Designing an antibody Fv against the sdu1 PPPDE domain

The target is the PPPDE domain of the DeSI-like protein sdu1 from Schizosaccharomyces pombe.

Target sequence: MKVYINVYDLMPDSPVNKLAWTLGLGIYHTGLVLEGKEYAFGAHEIPGSTGVFATMPRPPLEGCRWRCSIALPNCTLPKPDVDRILIRLSQEFTGLSYSLLERNCNHFTNAAAIELTGSPIPSFLNRISRIGLAFPTITNALL

Starting design, numbered sequentially along each chain: VH: QVQLVQSGAEVKKPGASVKVSCKASGYTFTKYHMHWVRQAPGQGLEWMGYIRPEFGIIKYNEKFKGKATMTSDTSASTAYMELSSLRSDDTAVYYCARSLKHSLTMAYWGQGTTVTVSS VL: DIVMTQSPSTLSASVGDRVTITCKASQSVYKFLAWYQQKPGKAPKLLISDATKLQSGVPSRFSGSGSGTEFTLTISSLQPDDFATYFCQQDLYIPLTFGQGTKLEIK

Structure prediction before any mutation:
């Protein structure tokens, strides 16, 4: 099974954003595509309910601009093992567990990529959240 | 031949810490989940958590957060579990176990490490 | 957490008997259930994965069945080596959970 991620830029198109992309410092959303469905993770307020959802690839997301698709290694797992992974991740990634720095959409996409293909997503996709965790005083002041 | 060899039995006093090791051989250490499971005397099995060494991914059973700390040394193909602030009810056999490749089912087990906590 | 309940807690049987051990999950775990055998002083040994998949080196007299919330381990003709404690375990949801065990004793 072919697996790829769709990368979306959450900043307006500008010279500052183009520099941020070049340095890998942008704010990104990702979705993992498997078997013609794009899986992504988002926040909501319903207790115990999954934040994982599936759409057609490249949905029209408000405030997002598709940037690129990044291929991952093929998934060679039988369908039942794929289902096990998606069910478990859906339970783990609840809408209330969403955290901009510690458990965002890219953390779900990374977990799914590792379990389905054995390869993580490119590390730059979460670089800003890792920088934010490393400097909590500055990050907390900006939030 | 997959083999998990654990460190020897430990006797500790309440309030102490213990670090149990699990040395793996016969497979690529980083490619599989390593679990820790405890069994109190005459009791059943209790899952404590796992580590995926390649990515540093750790999941704890909430019951053992703050009690157990799981780490690994990939260069030594060794997993570790440290138990802190030991109490008499921490007396148990502690197992490491390696999962199957694409599930969390525990296919290979260490011989177990007995930790005894007594005053 | 998913509660796994085994029955019976203790089972007395003779060599040659057909025995059945039941495991119930507090919610559906689909087919994602394992069975383990444990002898005194030894680590558990994996017998069956995914409810029905017999592991390499496990005798064919062992079989598993079930899905959803109810599962069964069957030993078609008991051998002396089969007297042990048996545990079921769901591997779908974190935390992973075991049944309380079924001790199979010689009659």
């Amino acid at each position: 099974m072919k697996v790829y991620i769709n990368v979306y830029d959450l900043m307006p198109d500008s010279p500052v954003n183009k520099l941020a992309w070049t340095l890998g410092l942008g704010i990104y959303h990702t979705g993992l595509v498997l078997e013609g469905k794009e899986y992504a993770f988002g926040a909501h307020e319903i207790p115990g309910s999954t934040g994982v959802f599936a759409t057609m690839p490249r949905p029209p997301l408000e405030g997002c601009r598709w940037r690129c698709s990044i291929a991952l290694p093929n998934c060679t797992l039988p369908k039942p093992d794929v289902d096990r992974i998606l069910i478990r991740l859906s339970q783990e990634f609840t809408g209330l567990s969403y955290s901009l720095l510690e458990r965002n959409c890219n953390h779900f996409t990374n977990a799914a990529a590792i379990e389905l293909t054995g390869s993580p997503i490119p590390s730059f996709l979460n670089r800003i959240s890792r920088i934010g965790l490393a400097f909590p005083t500055i990050t907390n002041a900006l939030l | 031949q997959v083999q998990l060899v654990q460190s020897g039995a430990e006797v500790k006093k309440p309030g102490a810490s213990v670090k149990v090791s699990c040395k793996a051989s016969g497979y690529t250490f980083t490619k599989y989940h390593m679990h820790w499971v405890r069994q109190a005397p005459g009791q059943g099995l209790e899952w404590m958590g796992y580590i995926r060494p390649e990515f540093g991914i750790i999941k704890y059973n909430e019951k053992f957060k703050g009690k157990a700390t799981m780490t690994s040394d990939t260069s030594a193909s060794t997993a570790y579990m440290e138990l802190s602030s030991l109490r008499s009810d921490d007396t148990a056999v502690y197992y490491c176990a390696r999962s199957l490749k694409h599930s969390l089912t525990m296919a290979y087990w260490g011989q177990g490490t007995t930790v005894t906590v007594s005053s | 957490d998913i509660v796994m309940t085994q029955s019976p807690s203790t089972l007395s049987a003779s060599v040659g008997d057909r025995v059945t051990i039941t495991c119930k999950a507090s919610q559906s775990v689909y087919k994602f259930l394992a069975w383990y055998q444990q002898k005194p002083g030894k680590a558990p040994k994996l017998l069956i994965s995914d409810a029905t998949k017999l592991q390499s080196g496990v005798p064919s007299r062992f079989s598993g069945s079930g899905s959803g919330t109810e599962f069964t381990l069957t030993i078609s003709s008991l051998q002396p080596d089969d007297f042990a404690t048996y545990f079921c375990q769901q591997d779908l949801y974190i935390p992973l959970t075991f049944g309380q065990g079924t001790k199979l004793e010689i009659k």

All structures and outcomes here are computed predictions rather than measurements, and real binding may differ.

1. Would you label the variant with heavy-chain R52Y and S103P a gain, a loss or neutral for predicted binding? Result: A large loss. In the starting design, heavy-chain R52 grazes target I114, and heavy-chain S103 rests against target R84. The variant cannot be placed reliably on the target, so there are no new contacts to explain the loss. Removing a charge or constraining the CDR-H3 backbone could be responsible. The starting design stays.

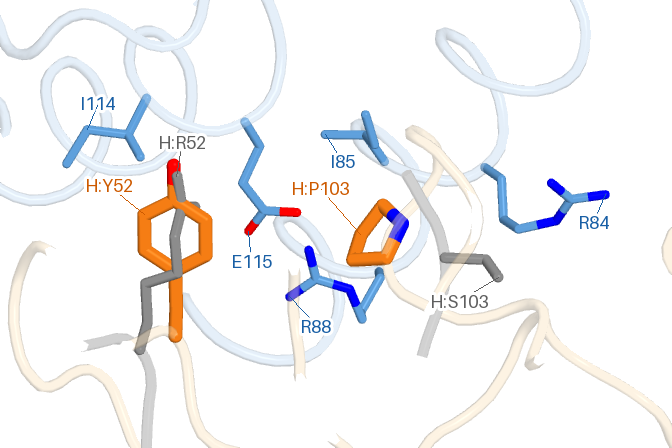
Heavy-chain R52Y and S103P near target R84, I85, R88, I114 and E115, with old side chains gray, new ones orange and target residues blue. These views use one predicted model apiece and draw its polar contacts as dashes; the text follows the consensus of the predictions, so the two can differ.

2. Would heavy-chain H102Y with light-chain Y93R be a gain or a loss for modelled binding? Result: Neither one, and the pair is not kept. The heavy-chain tyrosine retains histidine's contact with target L77 and adds D81. The light-chain arginine still meets target Q91 but gives up I87, which light-chain F32 picks up. These exchanges may roughly cancel.

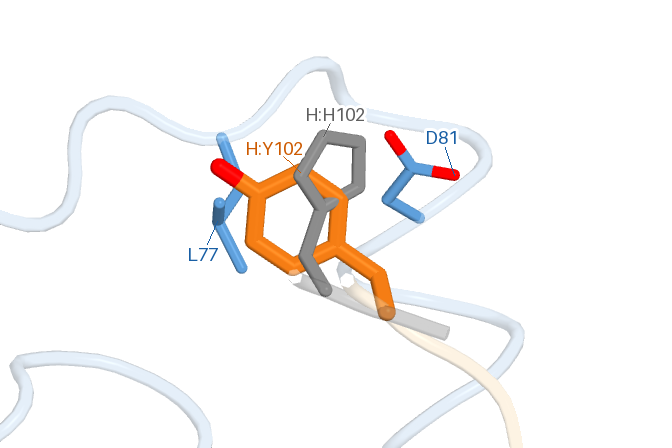
Heavy-chain H102Y beside target L77 and D81.

3. Is predicted binding lost with heavy-chain F55R and H102Y? Result: Yes, it declines sharply. The original phenylalanine lies against target I114 and P120, and the histidine against target L77, but the variant has no dependable pose. Putting a charge on a nonpolar patch is a plausible cause, although neither mutation is tested alone.

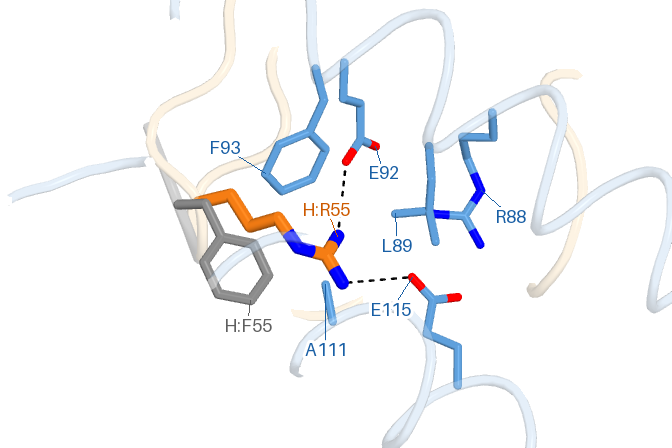
Heavy-chain F55R near target R88, L89, E92, F93, A111 and E115, with the old binder laid onto the new pose.

4. Is the variant with heavy-chain F55Y and light-chain Y93L expected to bind better than, worse than or the same as the best design so far? Result: Worse. Heavy-chain Y55 keeps target I114 and P120 and adds hydrogen bonds to the backbone of target G118 and S119. Light-chain L93 keeps target Q91 and trades I87 for E92. Meanwhile, heavy-chain K59 loses its salt bridge to target E92, and heavy-chain L104 leaves target R88. The new hydrogen bonds apparently do not repay what is given up.

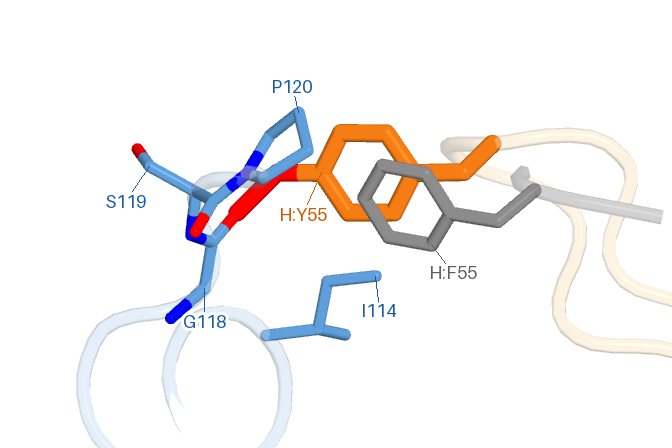
Heavy-chain F55Y with target I114, G118, S119 and P120.

5. Does the variant with heavy-chain L104E and light-chain L92W count as a gain, a loss or neutral for computed binding? Result: A large loss. Beforehand, heavy-chain L104 sits against target R88, and light-chain L92 against target R84 and I87. Afterward, no reliable arrangement emerges. Glutamate might seem a natural partner for arginine, but leucine may be using the hydrocarbon part of that side chain. The tryptophan could also be too bulky.

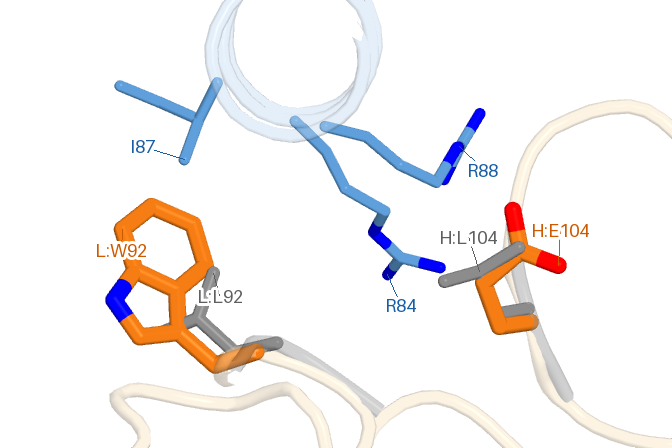
Heavy-chain L104E and light-chain L92W near target R84, I87 and R88, with the old binder laid onto the new pose.

6. Would heavy-chain H102W be a gain or a loss for predicted binding? Result: Neither one, so histidine stays. The pose shifts, and the larger ring meets target E115 instead of L77. Heavy-chain H33 and Y50 form hydrogen bonds to target E92 as heavy-chain K59 loses its salt bridge there. One set of interactions seems to replace another of similar worth.

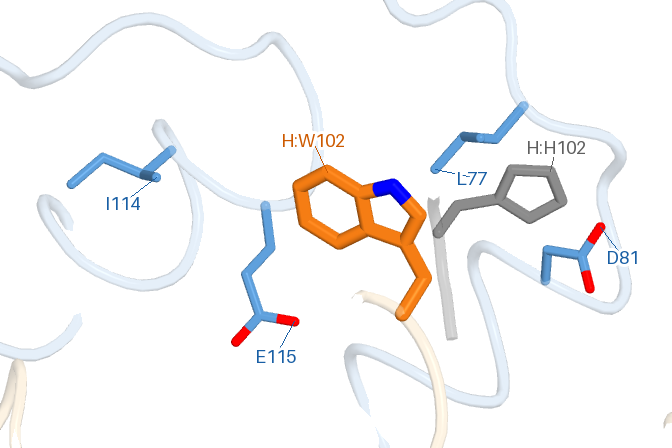
Heavy-chain H102W with target L77, D81, I114 and E115.

7. Is modelled binding lost with heavy-chain H102Y and light-chain F32Y? Result: Yes, it probably declines. Heavy-chain Y102 extends from target L77 to P78 and D81 and makes a backbone hydrogen bond to target R84. Light-chain Y32 keeps phenylalanine's contact with target R84 and hydrogen-bonds to the backbone of target P80. Heavy-chain S103 leaves target R84, but the contacts offer no clear reason for a decline.

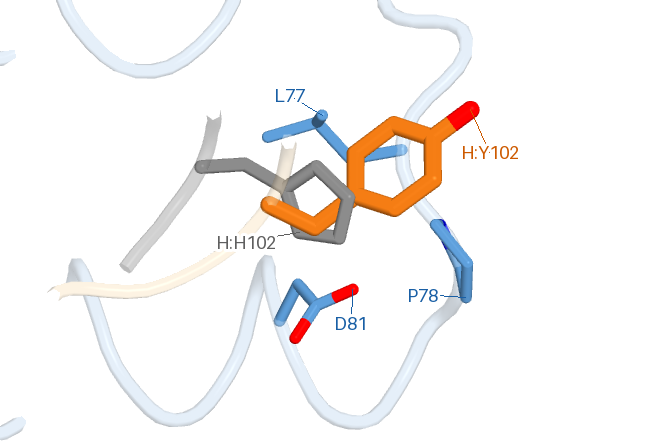
Heavy-chain H102Y beside target L77, P78 and D81.

8. Compared with the best design so far, is the heavy-chain F55L variant better, worse or the same in predicted binding? Result: Far better, and the mutation is carried forward. Where phenylalanine meets target I114 and P120, leucine settles against the helical target residues A111, I114 and E115. The pose shifts: heavy-chain R52 forms a salt bridge with target E115, and heavy-chain Y50 hydrogen-bonds to target E92. Heavy-chain K59 loses its bridge to target E92 but also escapes the like charge of target R103. The smaller, branched side chain likely fits the helix in a way that lets its CDR-H2 neighbors reach new partners.

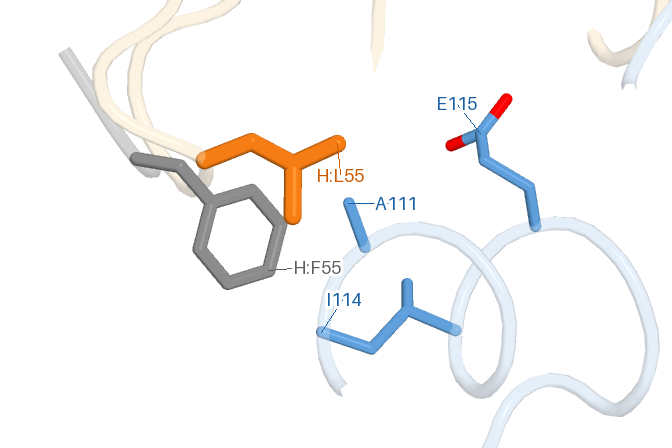
Heavy-chain F55L near target A111, I114 and E115, with the old binder laid onto the new pose.

9. Would you call the heavy-chain L100I variant a gain, a loss or neutral for expected binding? Result: A slight loss. Neither side chain makes steady contact with the target, so the effect is probably indirect, perhaps through the shape of CDR-H3. Some contacts appear elsewhere, but heavy-chain L55 loses target I114, and light-chain K31 loses a salt bridge to target D81.

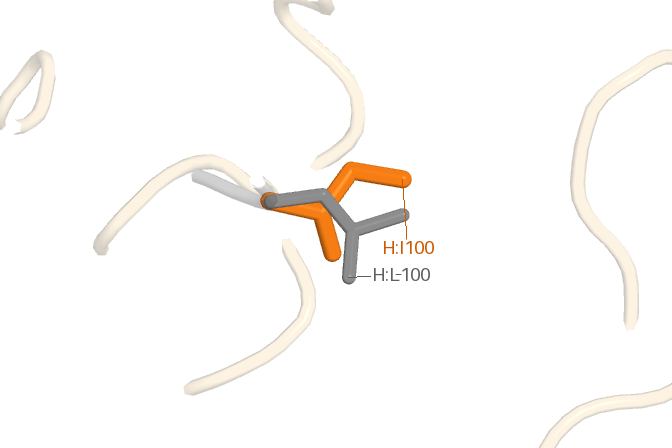
Heavy-chain L100I, with no target residue near enough to draw.

10. Would heavy-chain E54Q with light-chain Y30R be a gain or a loss for computed binding? Result: A slight gain, and both are carried forward. Heavy-chain Q54 rests on target I114, which glutamate only brushes, although heavy-chain L55 lets go of target I114 and E115. Light-chain R30 forms a salt bridge with target D83, where tyrosine has no steady partner. Removing a charge beside a nonpolar residue and pairing opposite charges could each help, but their contributions cannot be separated.

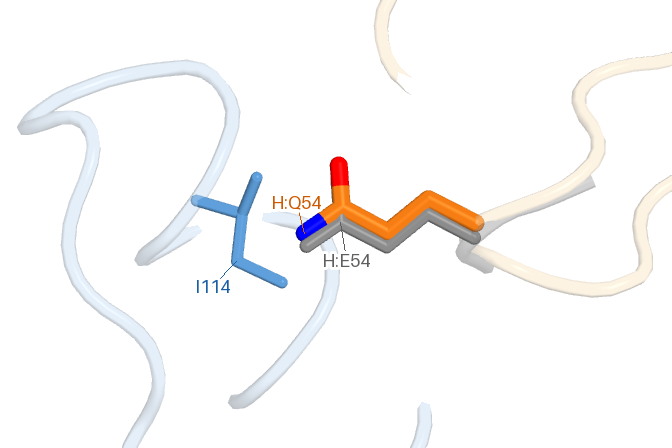
Heavy-chain E54Q beside target I114.

11. Is predicted binding lost with light-chain F32E and I94L? Result: Yes, it falls steeply. In the best design so far, light-chain F32 covers target P80 and R84, while light-chain I94 touches target Q91 and makes a backbone hydrogen bond to it. The variant's placement is too uncertain to read contacts from. Replacing a ring with a negative charge near target D81 may be costly, though the leucine could share the blame.

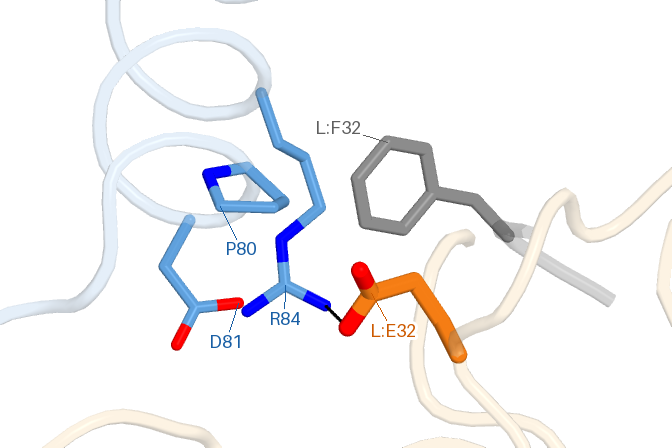
Light-chain F32E with target P80, D81 and R84.

12. Is the variant with heavy-chain L55F and S103T predicted to bind better than, worse than or the same as the best design so far? Result: Far worse. Phenylalanine meets target I114 in place of leucine's A111, and threonine presses more closely on target R84 than serine does. The pose shifts, and heavy-chain Y50 loses target E92 while heavy-chain K59 resumes its salt bridge there. This partly reverses variant 8, which points toward the phenylalanine without clearing the threonine.

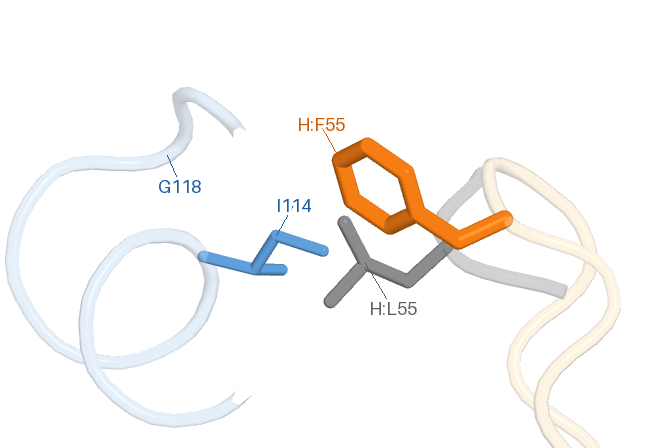
Heavy-chain L55F near target I114 and G118, with the old binder laid onto the new pose.

13. Is the heavy-chain H102P variant a gain, a loss or neutral for modelled binding? Result: A slight gain, and it is carried forward. Histidine touches target L77, whereas proline nestles against the helical target residues D81, R84 and I85, with a backbone hydrogen bond to target R88. Heavy-chain H33 also reaches target R88, and heavy-chain L55 regains target E115. The compact, rigid ring may seat the loop against the helix better than the aromatic side chains tried here.

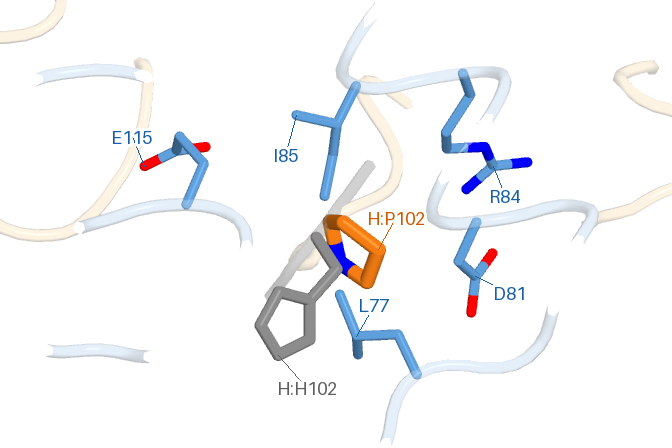
Heavy-chain H102P with target L77, D81, R84, I85 and E115.

14. Would heavy-chain L55K with light-chain Y93F be a gain or a loss for predicted binding? Result: A large loss. Leucine's fit against target A111, I114 and E115 gives way to a lysine that only skims target I114 and G118. The light-chain ring moves from target I87 to Q91. The pose shifts, separating heavy-chain Y50 from target E92 and heavy-chain H33 from target R88. As in variant 3, a charge at heavy-chain position 55 is a suspect, but a second mutation prevents a firm conclusion.

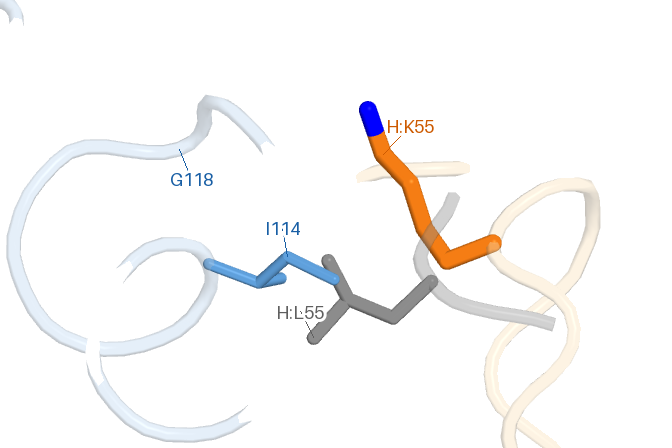
Heavy-chain L55K near target I114 and G118, with the old binder laid onto the new pose.

15. Is computed binding lost with light-chain F32Y? Result: No, it is about the same, and phenylalanine stays. Both rings lie against target P80 and R84, and tyrosine adds a hydrogen bond to the backbone of target P80. That bond may merely replace one to water, or be offset as heavy-chain Q54 leaves target I114 and light-chain L92 leaves target R84.

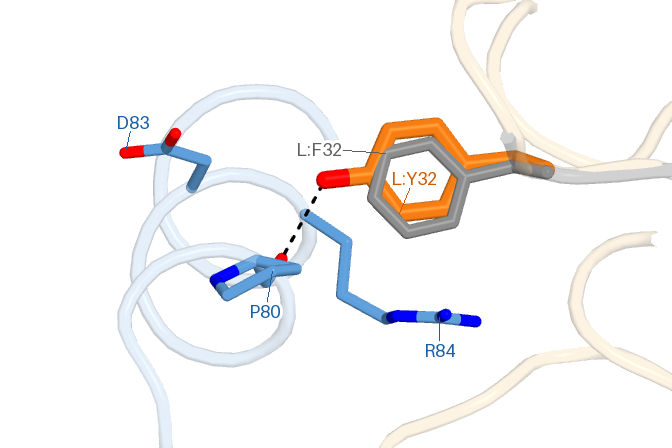
Light-chain F32Y beside target P80, D83 and R84.

16. Next to the best design so far, is the variant with heavy-chain H33Y and Y50Q better, worse or the same in expected binding? Result: Far worse. Heavy-chain Y33 hydrogen-bonds to target E115, replacing histidine's contact with target R88. Heavy-chain Q50 finds no steady partner, so tyrosine's packing and hydrogen bond with target E92 vanish. Heavy-chain R52 also loses its bridge to target E115, and heavy-chain L55 leaves target A111. Together, the mutations appear to dismantle the arrangement gained in variant 8.

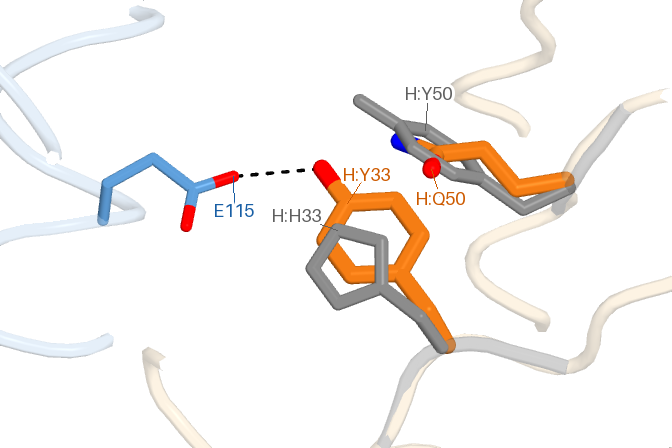
Heavy-chain H33Y and Y50Q near target E115, with the old binder laid onto the new pose.

17. Would you label the light-chain Y93R variant a gain, a loss or neutral for predicted binding? Result: A loss. Tyrosine lies against target I87, while arginine only grazes target I87 and Q91. Light-chain R30 loses its bridge to target D83, and light-chain K31 and F32 leave target P80. The same mutation is part of a neutral pair in variant 2, so its cost may depend on the pose and the surrounding residues.

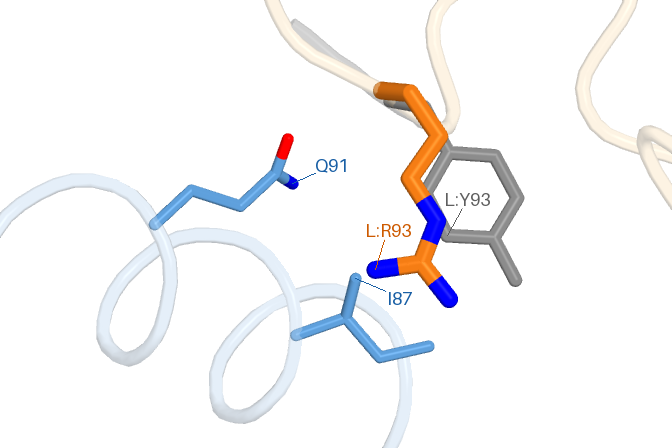
Light-chain Y93R beside target I87 and Q91.

The best design overall is variant 13, which carries heavy-chain E54Q, F55L and H102P and light-chain Y30R. It is predicted to bind far better than the starting design.

Final sequence: VH: QVQLVQSGAEVKKPGASVKVSCKASGYTFTKYHMHWVRQAPGQGLEWMGYIRPQLGIIKYNEKFKGKATMTSDTSASTAYMELSSLRSDDTAVYYCARSLKPSLTMAYWGQGTTVTVSS VL: DIVMTQSPSTLSASVGDRVTITCKASQSVRKFLAWYQQKPGKAPKLLISDATKLQSGVPSRFSGSGSGTEFTLTISSLQPDDFATYFCQQDLYIPLTFGQGTKLEIK

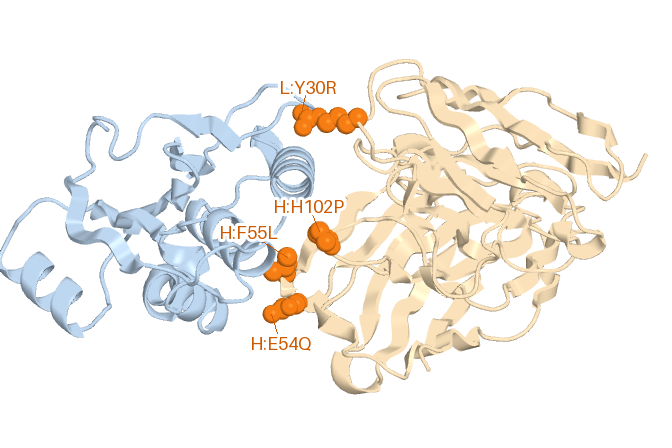
The whole final complex, with the target pale blue, the binder pale orange and the side chains that differ from the start as orange spheres.

The predictions favor a binder that spans two helical stretches of the target, P80 to E92 and A111 to E115. The clearest preference is for compact, nonpolar leucine at heavy-chain position 55, against target A111, I114 and E115. Around it, the favored pose pairs heavy-chain R52 with target E115, hydrogen-bonds heavy-chain Y50 to target E92 and sets neutral heavy-chain Q54 on target I114.

Along the other stretch, the predictions slightly favor proline at heavy-chain position 102, against target D81, R84 and I85. Heavy-chain H33 and L104 cover target R88. Light-chain R30 and D50 supply opposite charges for target D83 and R84, respectively. Phenylalanine or tyrosine suits light-chain position 32, over target P80 and R84, while light-chain L92 and Y93 offer nonpolar surface to target I87.

The predictions argue against an aromatic or positively charged residue at heavy-chain position 55, and against arginine at light-chain position 93 in the final pose. Glutamate at heavy-chain 104 or light-chain 32, and replacing heavy-chain H33 and Y50, also look risky, though that evidence comes only from paired mutations. An extra hydrogen bond is no assurance of better predicted binding, so judge each mutation by what happens across the whole interface.